The target was an acetyltransferase from Actinomycetota: MTLSTDMTVTRSPDRRRYEAAVNGTTVAGFIDYQETSELVVLSHTDVDASFEGRGVGSALARAALDDVRDRGLKALVVCPFILGWLRRHREYRDVLFNAPPAKVTD

The starting binder was a 121-residue nanobody: QVQLQESGGGLVQAGGSLRLSCAASGRGYFPYEMGWYRQAPGKERELVATINTLINANYADSVRGRFTIARDNAKNTVYLQMNSLNPEDTAVYYCNAGAYNLRRYTPESYWGQGTQVTVSS

Predicted structure:
């Protein structure tokens, strides 16, 4: 295993959250979730103040939404941080519960 | 249950402006989309504008450019700024919320009681 400065984001079903670990040892932040058979509700994002400015929130958002998409589920985003992040990352609109497909006709 | 409380309707002269607001309340619900519909006498209820939590708005063609919908996610409140009003805008305006029930994990739809907007010439 090589030493890395990159973040690793892991889903923890027991704690019902996505956790970001920096350098493989310290949880730098998390997203709380609740899950049904079809829907993942992303309710709260917390980033430790000592890790602000290192992209922890973005890594969490990307990993959580990628995981939801890969599992064929939809995300209901309650968390304001992730809502703001999604305004800059329109490629994830297809994963959202309340984002209908674009219509070509009237 | 979600309660929708509307305000801001009334009588206004043509060319005038009104601002409607609607606040959604109810524990255990998340209003993922809110909007306004209207119904004039003898007509079907029609969409006026909607807005989601990402602040993406949709407008009926008849109001585009004159009406602006805005949303305060923290207060779960939607606003409709209506400018350049004309008599054809006279209708009862209804607030609508598509709200997710966080306990049952189901989408539900709720309506306000409506507020009268009357535009006189």
């Amino acid at each position: 295993m090589t030493l890395s400065t990159d973040m690793t984001v892991t889903r923890s079903p027991d704690r019902r959250r996505y956790e970001a670990a920096v350098n493989g040892t310290t949880v730098a932040g998390f997203i709380d979730y609740q899950e049904t058979s079809e829907l993942v509700v992303l309710s709260h994002t917390d980033v430790d103040a000592s890790f602000e400015g290192r992209g922890v929130g973005s890594a969490l958002a990307r990993a959580a939404l990628d995981d939801v998409r890969d599992r064929g589920l939809k995300a209901l985003v309650v968390c304001p941080f992730i809502l703001g992040w999604l305004r800059r990352h329109r490629e994830y609109r297809d994963v959202l519960f309340n984002a209908p497909p674009a219509k070509v006709t009237d | 249950q979600v309660q929708l409380q509307e305000s801001g309707g009334g009588l206004v002269q043509a060319g005038g402006s009104l601002r409607l607001s609607c606040a959604a309340s109810g524990r255990g619900y998340f209003p993922y989309e809110m909007g306004w519909y209207r119904q004039a006498p003898g007509k079907e209820r029609e969409l006026v504008a909607t807005i989601n939590t990402l602040i993406n708005a949709n407008y009926a063609d008849s109001v585009r450019g004159r009406f602006t919908i805005a949303r305060d996610n923290a207060k779960n409140t939607v606003y409709l700024q209506m400018n350049s009003l004309n008599p054809e805008d006279t209708a009862v305006y209804y607030c609508n919320a598509g709200a997710y029930n966080l306990r049952r994990y189901t989408p539900e739809s709720y309506w306000g009681q409506g507020t009268q907007v009357t535009v006189s010439s």

The site on the target included strand residues such as Leu39, Val41 and Leu76, the adjoining Val78, a helical stretch from Leu83 to Arg93, and a loop from Leu96 to Thr105. Numbering is sequential along each chain and follows no antibody scheme.

All structures and outcomes here were computed, and none was measured in an experiment. Each candidate was made from the current lead, initially the starting nanobody, which could not be placed reliably on the target.

## Candidate 1: G98E

G98E, in CDR3, left the binder's predicted hold on the target looser than the starting design's. Neither version had a dependable pose, so contacts could not explain the difference. The lead kept Gly98.

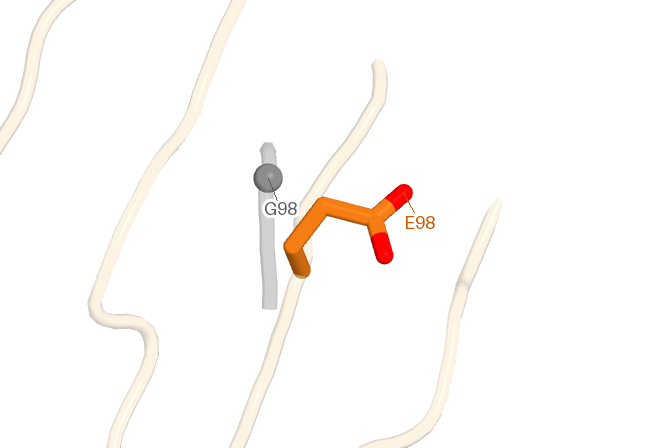
G98E, with the old side chain gray and the new one orange; target residues, blue in close-ups, are too distant to be drawn here. Dashes in these pictures mark polar contacts in a single prediction; the text counts only contacts that most of the models share.

## Candidate 2: L102M

Modelling L102M, also in CDR3, gave improved binding. The nanobody now settled into a defined position, with its Met102 against the target's Val78. Methionine is longer and more flexible than leucine, which may have helped it reach this hydrophobic residue. This candidate became the current lead.

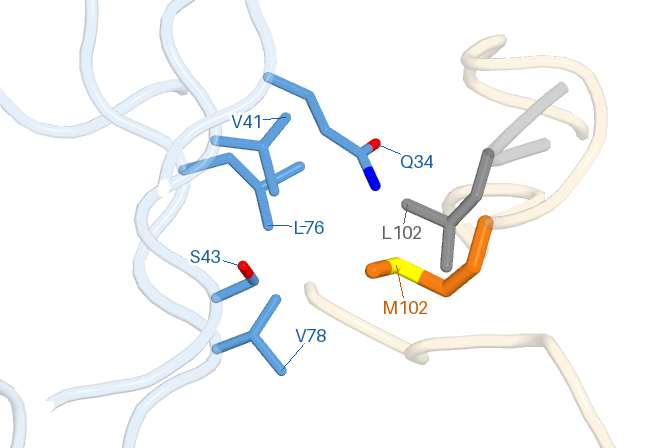
L102M with target residues Gln34, Val41, Ser43, Leu76 and Val78.

## Candidate 3: T53L

The CDR2 substitution T53L weakened the predicted interaction. Thr53 had only grazed the target's Leu83, and with leucine in its place the binder could no longer be positioned reliably. There may have been too little room for a larger side chain, so Thr53 stayed.

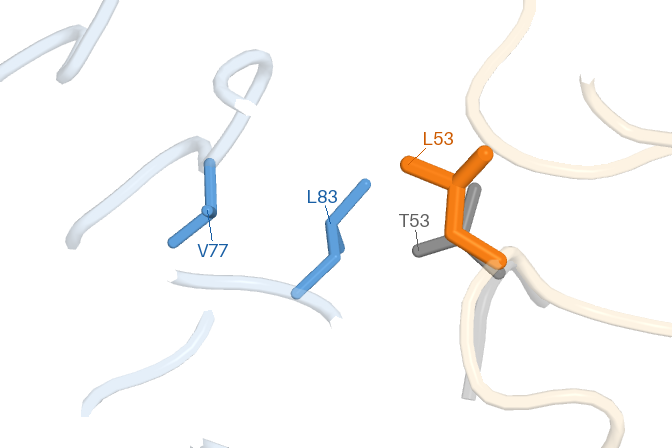
T53L with target residues Val77 and Leu83.

## Candidate 4: F30Y and Y32G

Introduced together into CDR1, F30Y and Y32G compromised the computed affinity. Phe30 had rested on the target's Leu76, Val77 and Val78, and Tyr32 on its Leu76, Phe97 and Ala99. The candidate had no dependable pose and was dropped. Either adding a hydroxyl beside a nonpolar surface or removing an entire ring could have been responsible.

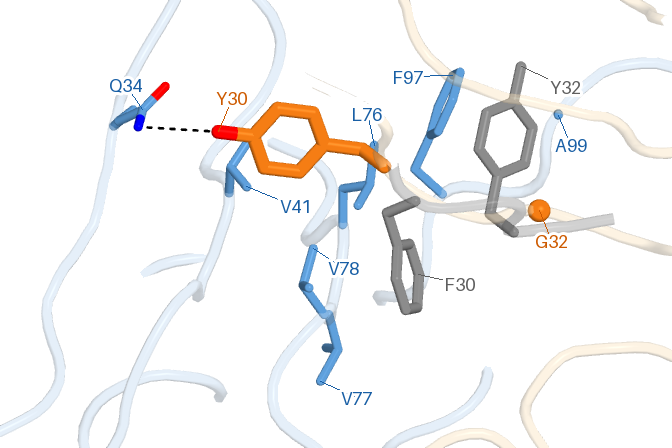
F30Y and Y32G with target residues including Leu76, Val77, Val78, Phe97 and Ala99.

## Candidate 5: E33L

After E33L, in CDR1, predicted binding improved. Glu33 had only brushed the target's Ala99, whereas Leu33 packed against its Pro100. The binder's Tyr37 and Asn96 also met the target's Pro101, and its Asn52 formed a hydrogen bond to the target's Asn98.

In exchange, binder residues Tyr32 and Met102 left the target's Ala99 and Val78, respectively, and Tyr37 lost a hydrogen bond to the target backbone at Ala102. A nonpolar side chain probably suited this proline-rich loop better than a carboxylate, which is costly to shield from water. Leu33 was carried forward.

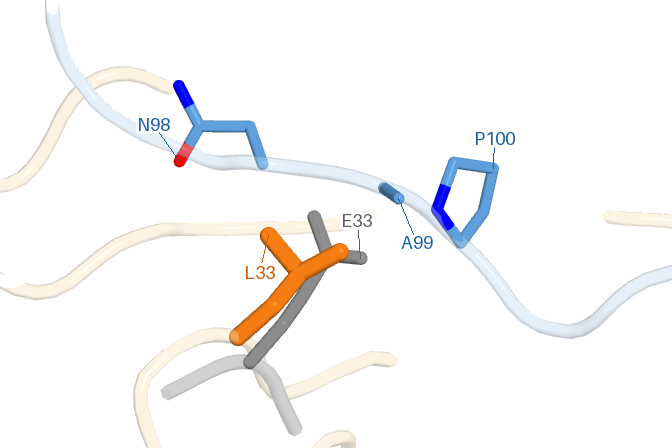
E33L with target residues Asn98, Ala99 and Pro100.

## Candidate 6: L54A and N56L

Compared with the current lead, L54A and N56L in CDR2 were predicted to reduce affinity. Leu54 had packed against the target's Leu86 and Leu96. Ala54 instead made a backbone hydrogen bond to the target's Arg93, which binder position 56 only skimmed before and after.

The pose shifted, bringing the binder's Tyr100 onto the target's Leu39 and taking its Tyr37 off the target's Pro101. Lost leucine packing was a plausible cause, although the two substitutions were not separated. Neither was kept.

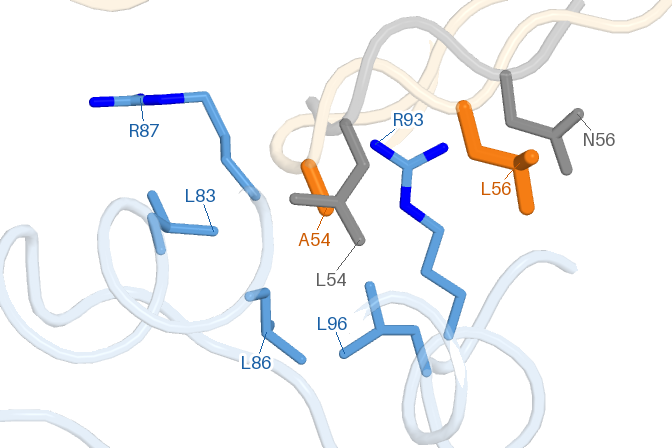
L54A and N56L with target residues Leu83, Leu86, Arg87, Arg93 and Leu96.

## Candidate 7: Y32V and Y100W

Y32V in CDR1 and Y100W in CDR3 left the predicted hold about as it was. Val32 touched the target's Ala99 in place of Leu76 and Phe97. Trp100 kept tyrosine's contacts with the target's Val41 and Leu76 and added Leu39. Contacts along the target loop also rearranged, and the hydrogen bond to its Asn98 disappeared. Gains and losses may have cancelled, and the lead was unchanged.

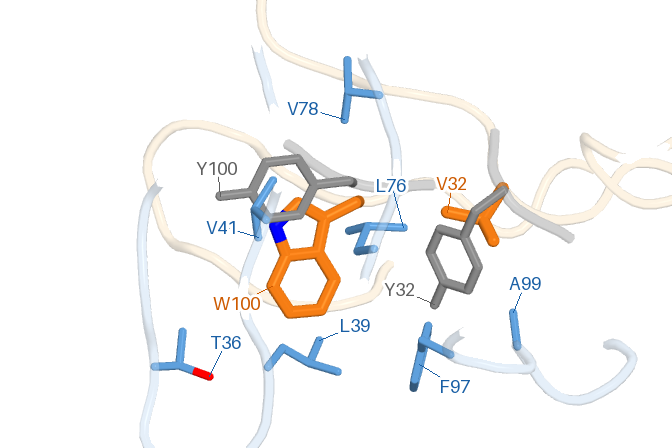
Y32V and Y100W with target residues including Leu39, Val41, Leu76, Phe97 and Ala99.

## Candidate 8: L33D

For L33D, in CDR1, the model returned impaired binding. Asp33 gave up leucine's packing on the target's Pro100 and scarcely reached its Ala99. The binder's Asn52 and Asn96 also lost their contacts with the target's Asn98 and Pro101. Both acidic residues had now fared worse than leucine here, suggesting a preference for a nonpolar side chain. Leu33 remained.

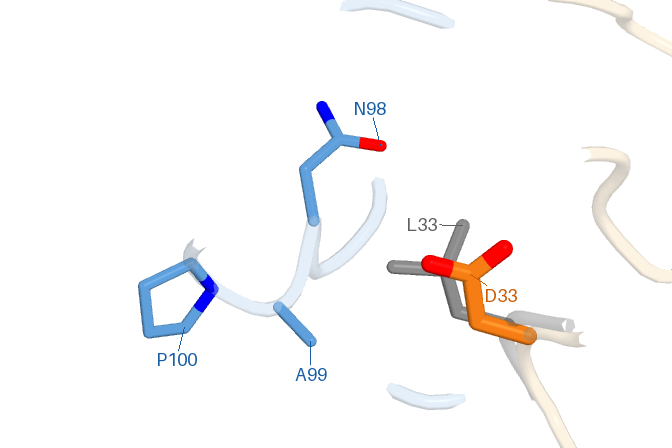
L33D with target residues Asn98, Ala99 and Pro100.

## Candidate 9: L54R

L54R, in CDR2, greatly weakened the modelled interaction. Leu54 had sat against the target's Leu86 and Leu96, while the arginine variant had no reliable placement. A long, positive side chain was probably a poor match for a hydrophobic spot bordered by the target's Arg87, Arg90 and Arg93. The lead kept Leu54.

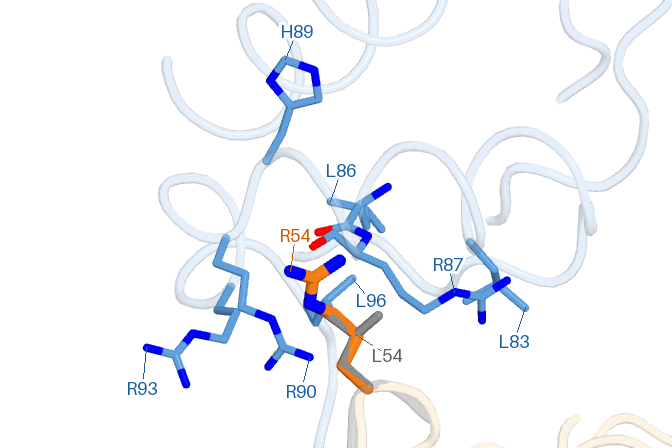
L54R laid onto the earlier design's pose, with target residues including Leu86, Arg87, Arg90, Arg93 and Leu96.

## Candidate 10: Y100L and S109F

Introduced into CDR3, Y100L and S109F improved the predicted affinity. Leu100 preserved tyrosine's packing on the target's Val41 and Leu76. Ser109 had hardly touched the target's Pro101, but Phe109 lay across its Ala99, Pro100 and Pro101. The binder's Met102 also regained the target's Val78, and its Tyr105 reached the target's Val41.

Aromatic rings often pack well on proline, and a smaller residue at position 100 may have let its neighbours settle closer. The credit could not be divided, and both entered the lead.

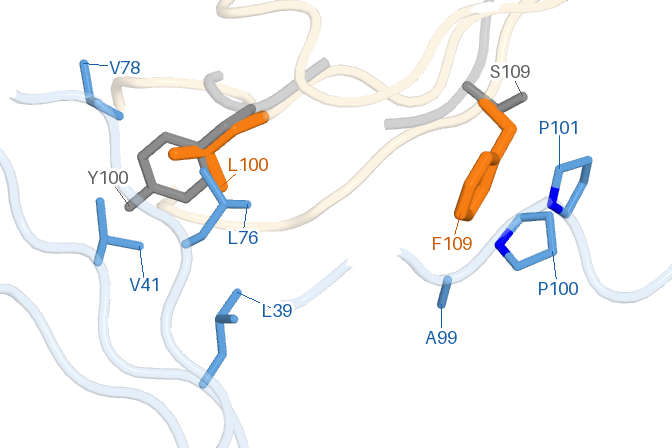
Y100L and S109F with target residues including Val41, Leu76, Ala99, Pro100 and Pro101.

## Candidate 11: Y32F and M102E

After Y32F in CDR1 and M102E in CDR3, computed binding was reduced. Phe32 held the same target residues as tyrosine, Leu76 and Phe97. Glu102 lost methionine's contact with the target's Val78 and found no lasting partner, and the binder's Asn52 lost its hydrogen bond. The contacts suggested that charge at position 102 was the problem, but that substitution was not tested alone. Both were discarded.

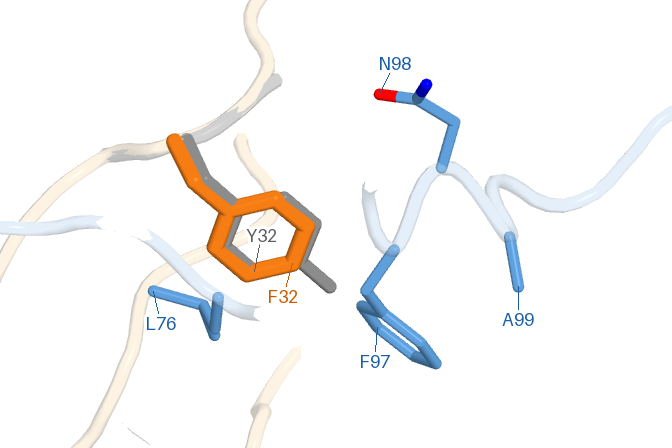
Y32F with target residues Leu76, Phe97, Asn98 and Ala99.

## Candidate 12: G98E

G98E, now compared with a different lead, was predicted to reduce affinity sharply. Neither glycine nor glutamate at this CDR3 position made a lasting target contact. The pose moved, however, and binder residues Asn52, Asn96 and Phe109 lost the target's Asn98, Pro101 and Pro100, respectively. Glycine may have allowed a loop shape or close approach that glutamate could not, and it was retained.

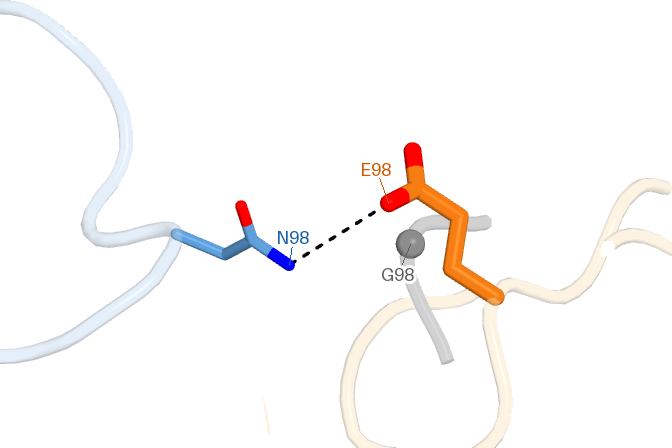
G98E with target residue Asn98.

## Candidate 13: Y105L

Y105L, in CDR3, left the modelled hold essentially unchanged. Leu105 kept tyrosine's contact with the target's Gln34 and traded its Val41 for Thr36. Elsewhere, binder residues Phe30, Thr53 and Leu54 gained the target's Val77, Leu83 and Arg93, respectively. The added contacts brought no clear benefit, and Tyr105 stayed.

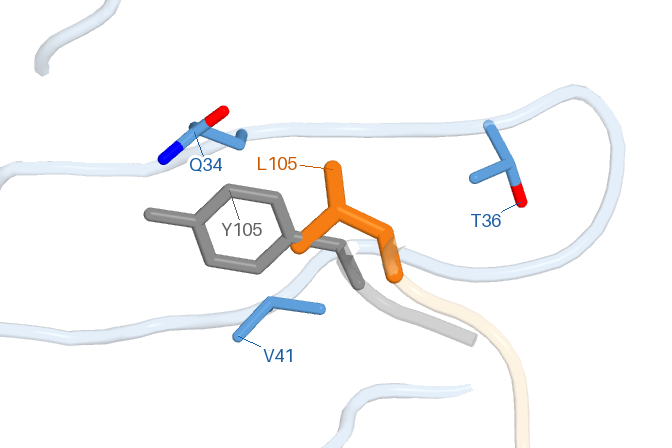
Y105L with target residues Gln34, Thr36 and Val41.

## Candidate 14: F30M

Modelling F30M, in CDR1, gave impaired binding. Phe30 had spanned the target's Leu76 and Val78, whereas Met30 reached only Val78. Both side chains are hydrophobic, so the breadth and rigidity of the ring probably mattered. The lead kept Phe30.

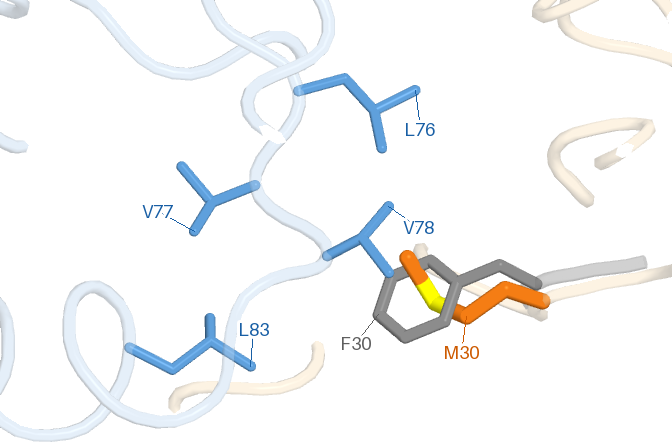
F30M with target residues Leu76, Val77, Val78 and Leu83.

## Candidate 15: N52D

The CDR2 substitution N52D made little difference to the predicted interaction. Asparagine's hydrogen bond to the target's Asn98 gave way to a glancing contact, and the binder's Arg45 left the target's Val104. That hydrogen bond was apparently worth little, as is common when water can replace a polar partner. Asn52 remained.

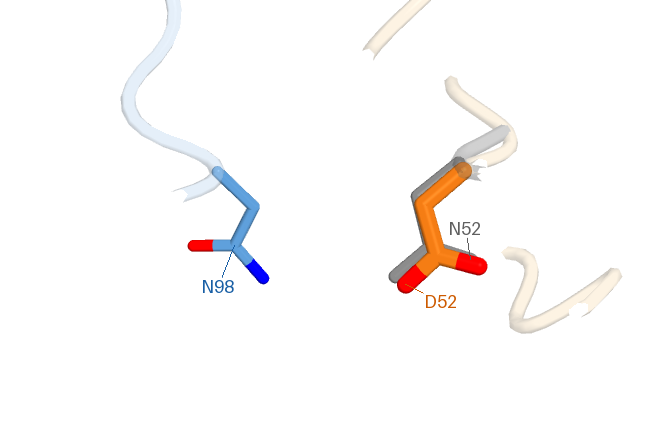
N52D with target residue Asn98.

## Candidate 16: Y32Q

Introduced into CDR1, Y32Q severely compromised the expected affinity. Tyr32 had packed on the target's Leu76 and Phe97, and with glutamine no dependable pose emerged. In the paired candidates, valine and phenylalanine here had been compatible with a defined pose, while the glycine variant had lacked one. Nonpolar surface therefore seemed to be what this position needed. Tyr32 was kept.

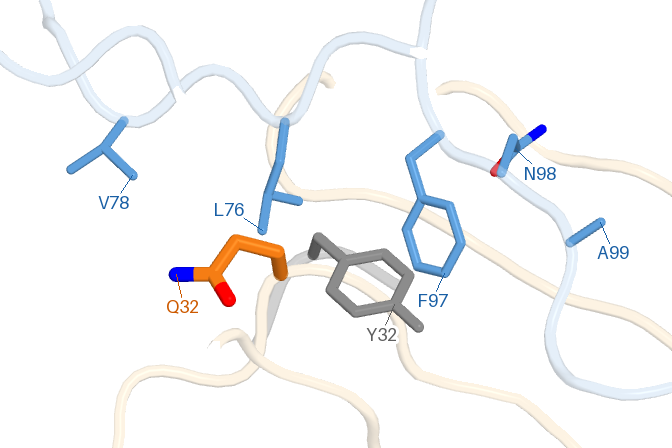
Y32Q with target residues Leu76, Val78, Phe97, Asn98 and Ala99.

## Candidate 17: F109A

After F109A, in CDR3, predicted binding was about the same. Ala109 still touched the target's Pro101, though no longer its Ala99 or Pro100. The ring thus seemed dispensable, and the gain in candidate 10 might have come from Y100L, from replacing the polar serine, or from both. The lead retained Phe109.

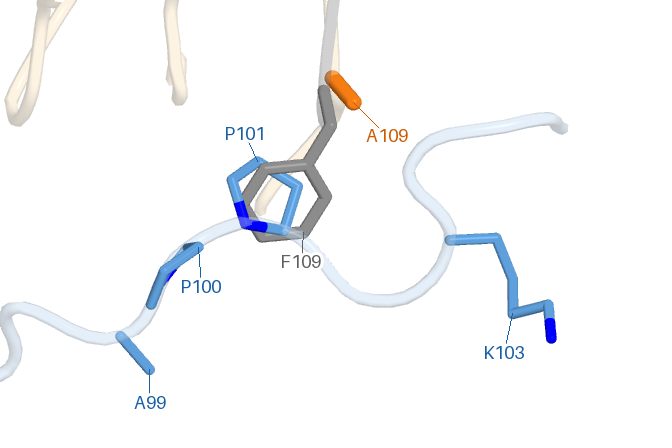
F109A with target residues Ala99, Pro100, Pro101 and Lys103.

## Candidate 18: I55D and N56D

Compared with the current lead, I55D and N56D in CDR2 were predicted to enhance affinity. Ile55 had lacked a steady partner, and Asn56 had only brushed the target's Arg93. Asp55 formed a salt bridge with the target's Arg87, while Asp56 bridged its Arg90 and Arg93 and packed against the latter.

The binder's Leu54 also exchanged the target's Leu96 for Arg87 and Arg93. Negative charge probably complemented this arginine cluster, though neither aspartate was tested alone. Both were carried forward.

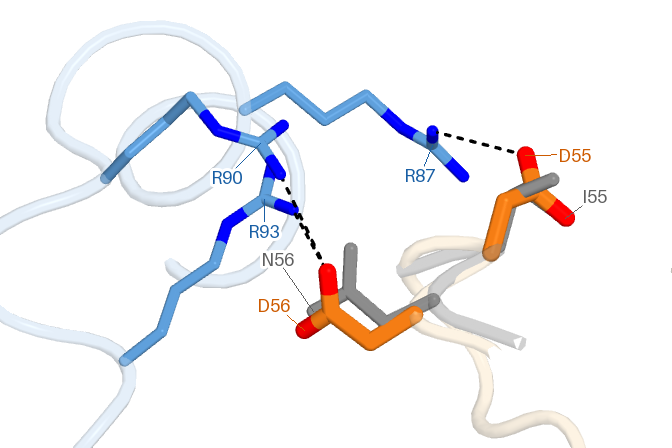
I55D and N56D with target residues Arg87, Arg90 and Arg93.

## The final lead

The best design overall was candidate 18: QVQLQESGGGLVQAGGSLRLSCAASGRGYFPYLMGWYRQAPGKERELVATINTLDDANYADSVRGRFTIARDNAKNTVYLQMNSLNPEDTAVYYCNAGALNMRRYTPEFYWGQGTQVTVSS

It carried E33L, I55D, N56D, Y100L, L102M and S109F. Its predicted binding was far better than the starting nanobody's, and its interface was modelled with confidence.

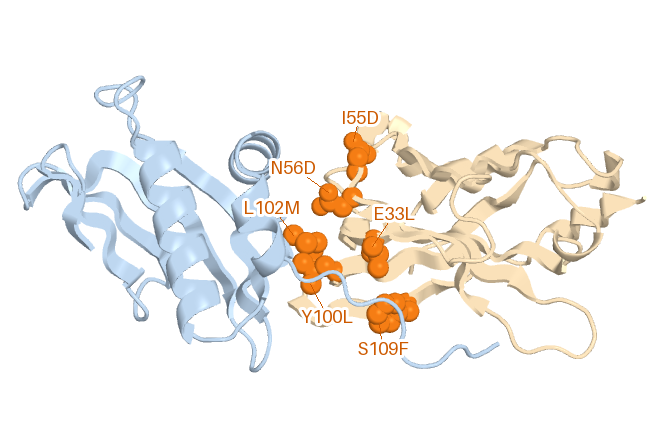
The whole final complex, with the target pale blue, the binder pale orange and the side chains that differ from the start as orange spheres.

## What this target wanted from a binder

The predictions favored hydrophobic cover over the target's Val41, Leu76, Val78 and Phe97. On the binder, that meant phenylalanine at 30, a side chain with nonpolar surface such as tyrosine at 32, a hydrophobic residue such as leucine at 100, and methionine at 102. Against the target's Pro100, they favored leucine at binder position 33. At the helical stretch, they favored the binder's Leu54 with a pair of aspartates at 55 and 56 facing the target's arginines.

Binder positions 52, 105 and 109 tolerated the substitutions tried, despite their visible contacts. Gly98 and Thr53 were best left alone, although they had made little contact when tested. The predictions argued most strongly against arginine at 54, glutamine at 32 and glutamate at 98. They also disfavored acids at 33, methionine at 30 and, less certainly, glutamate at 102. Negative charge was favored where it met the arginines, and nonpolar side chains across most of the remaining interface.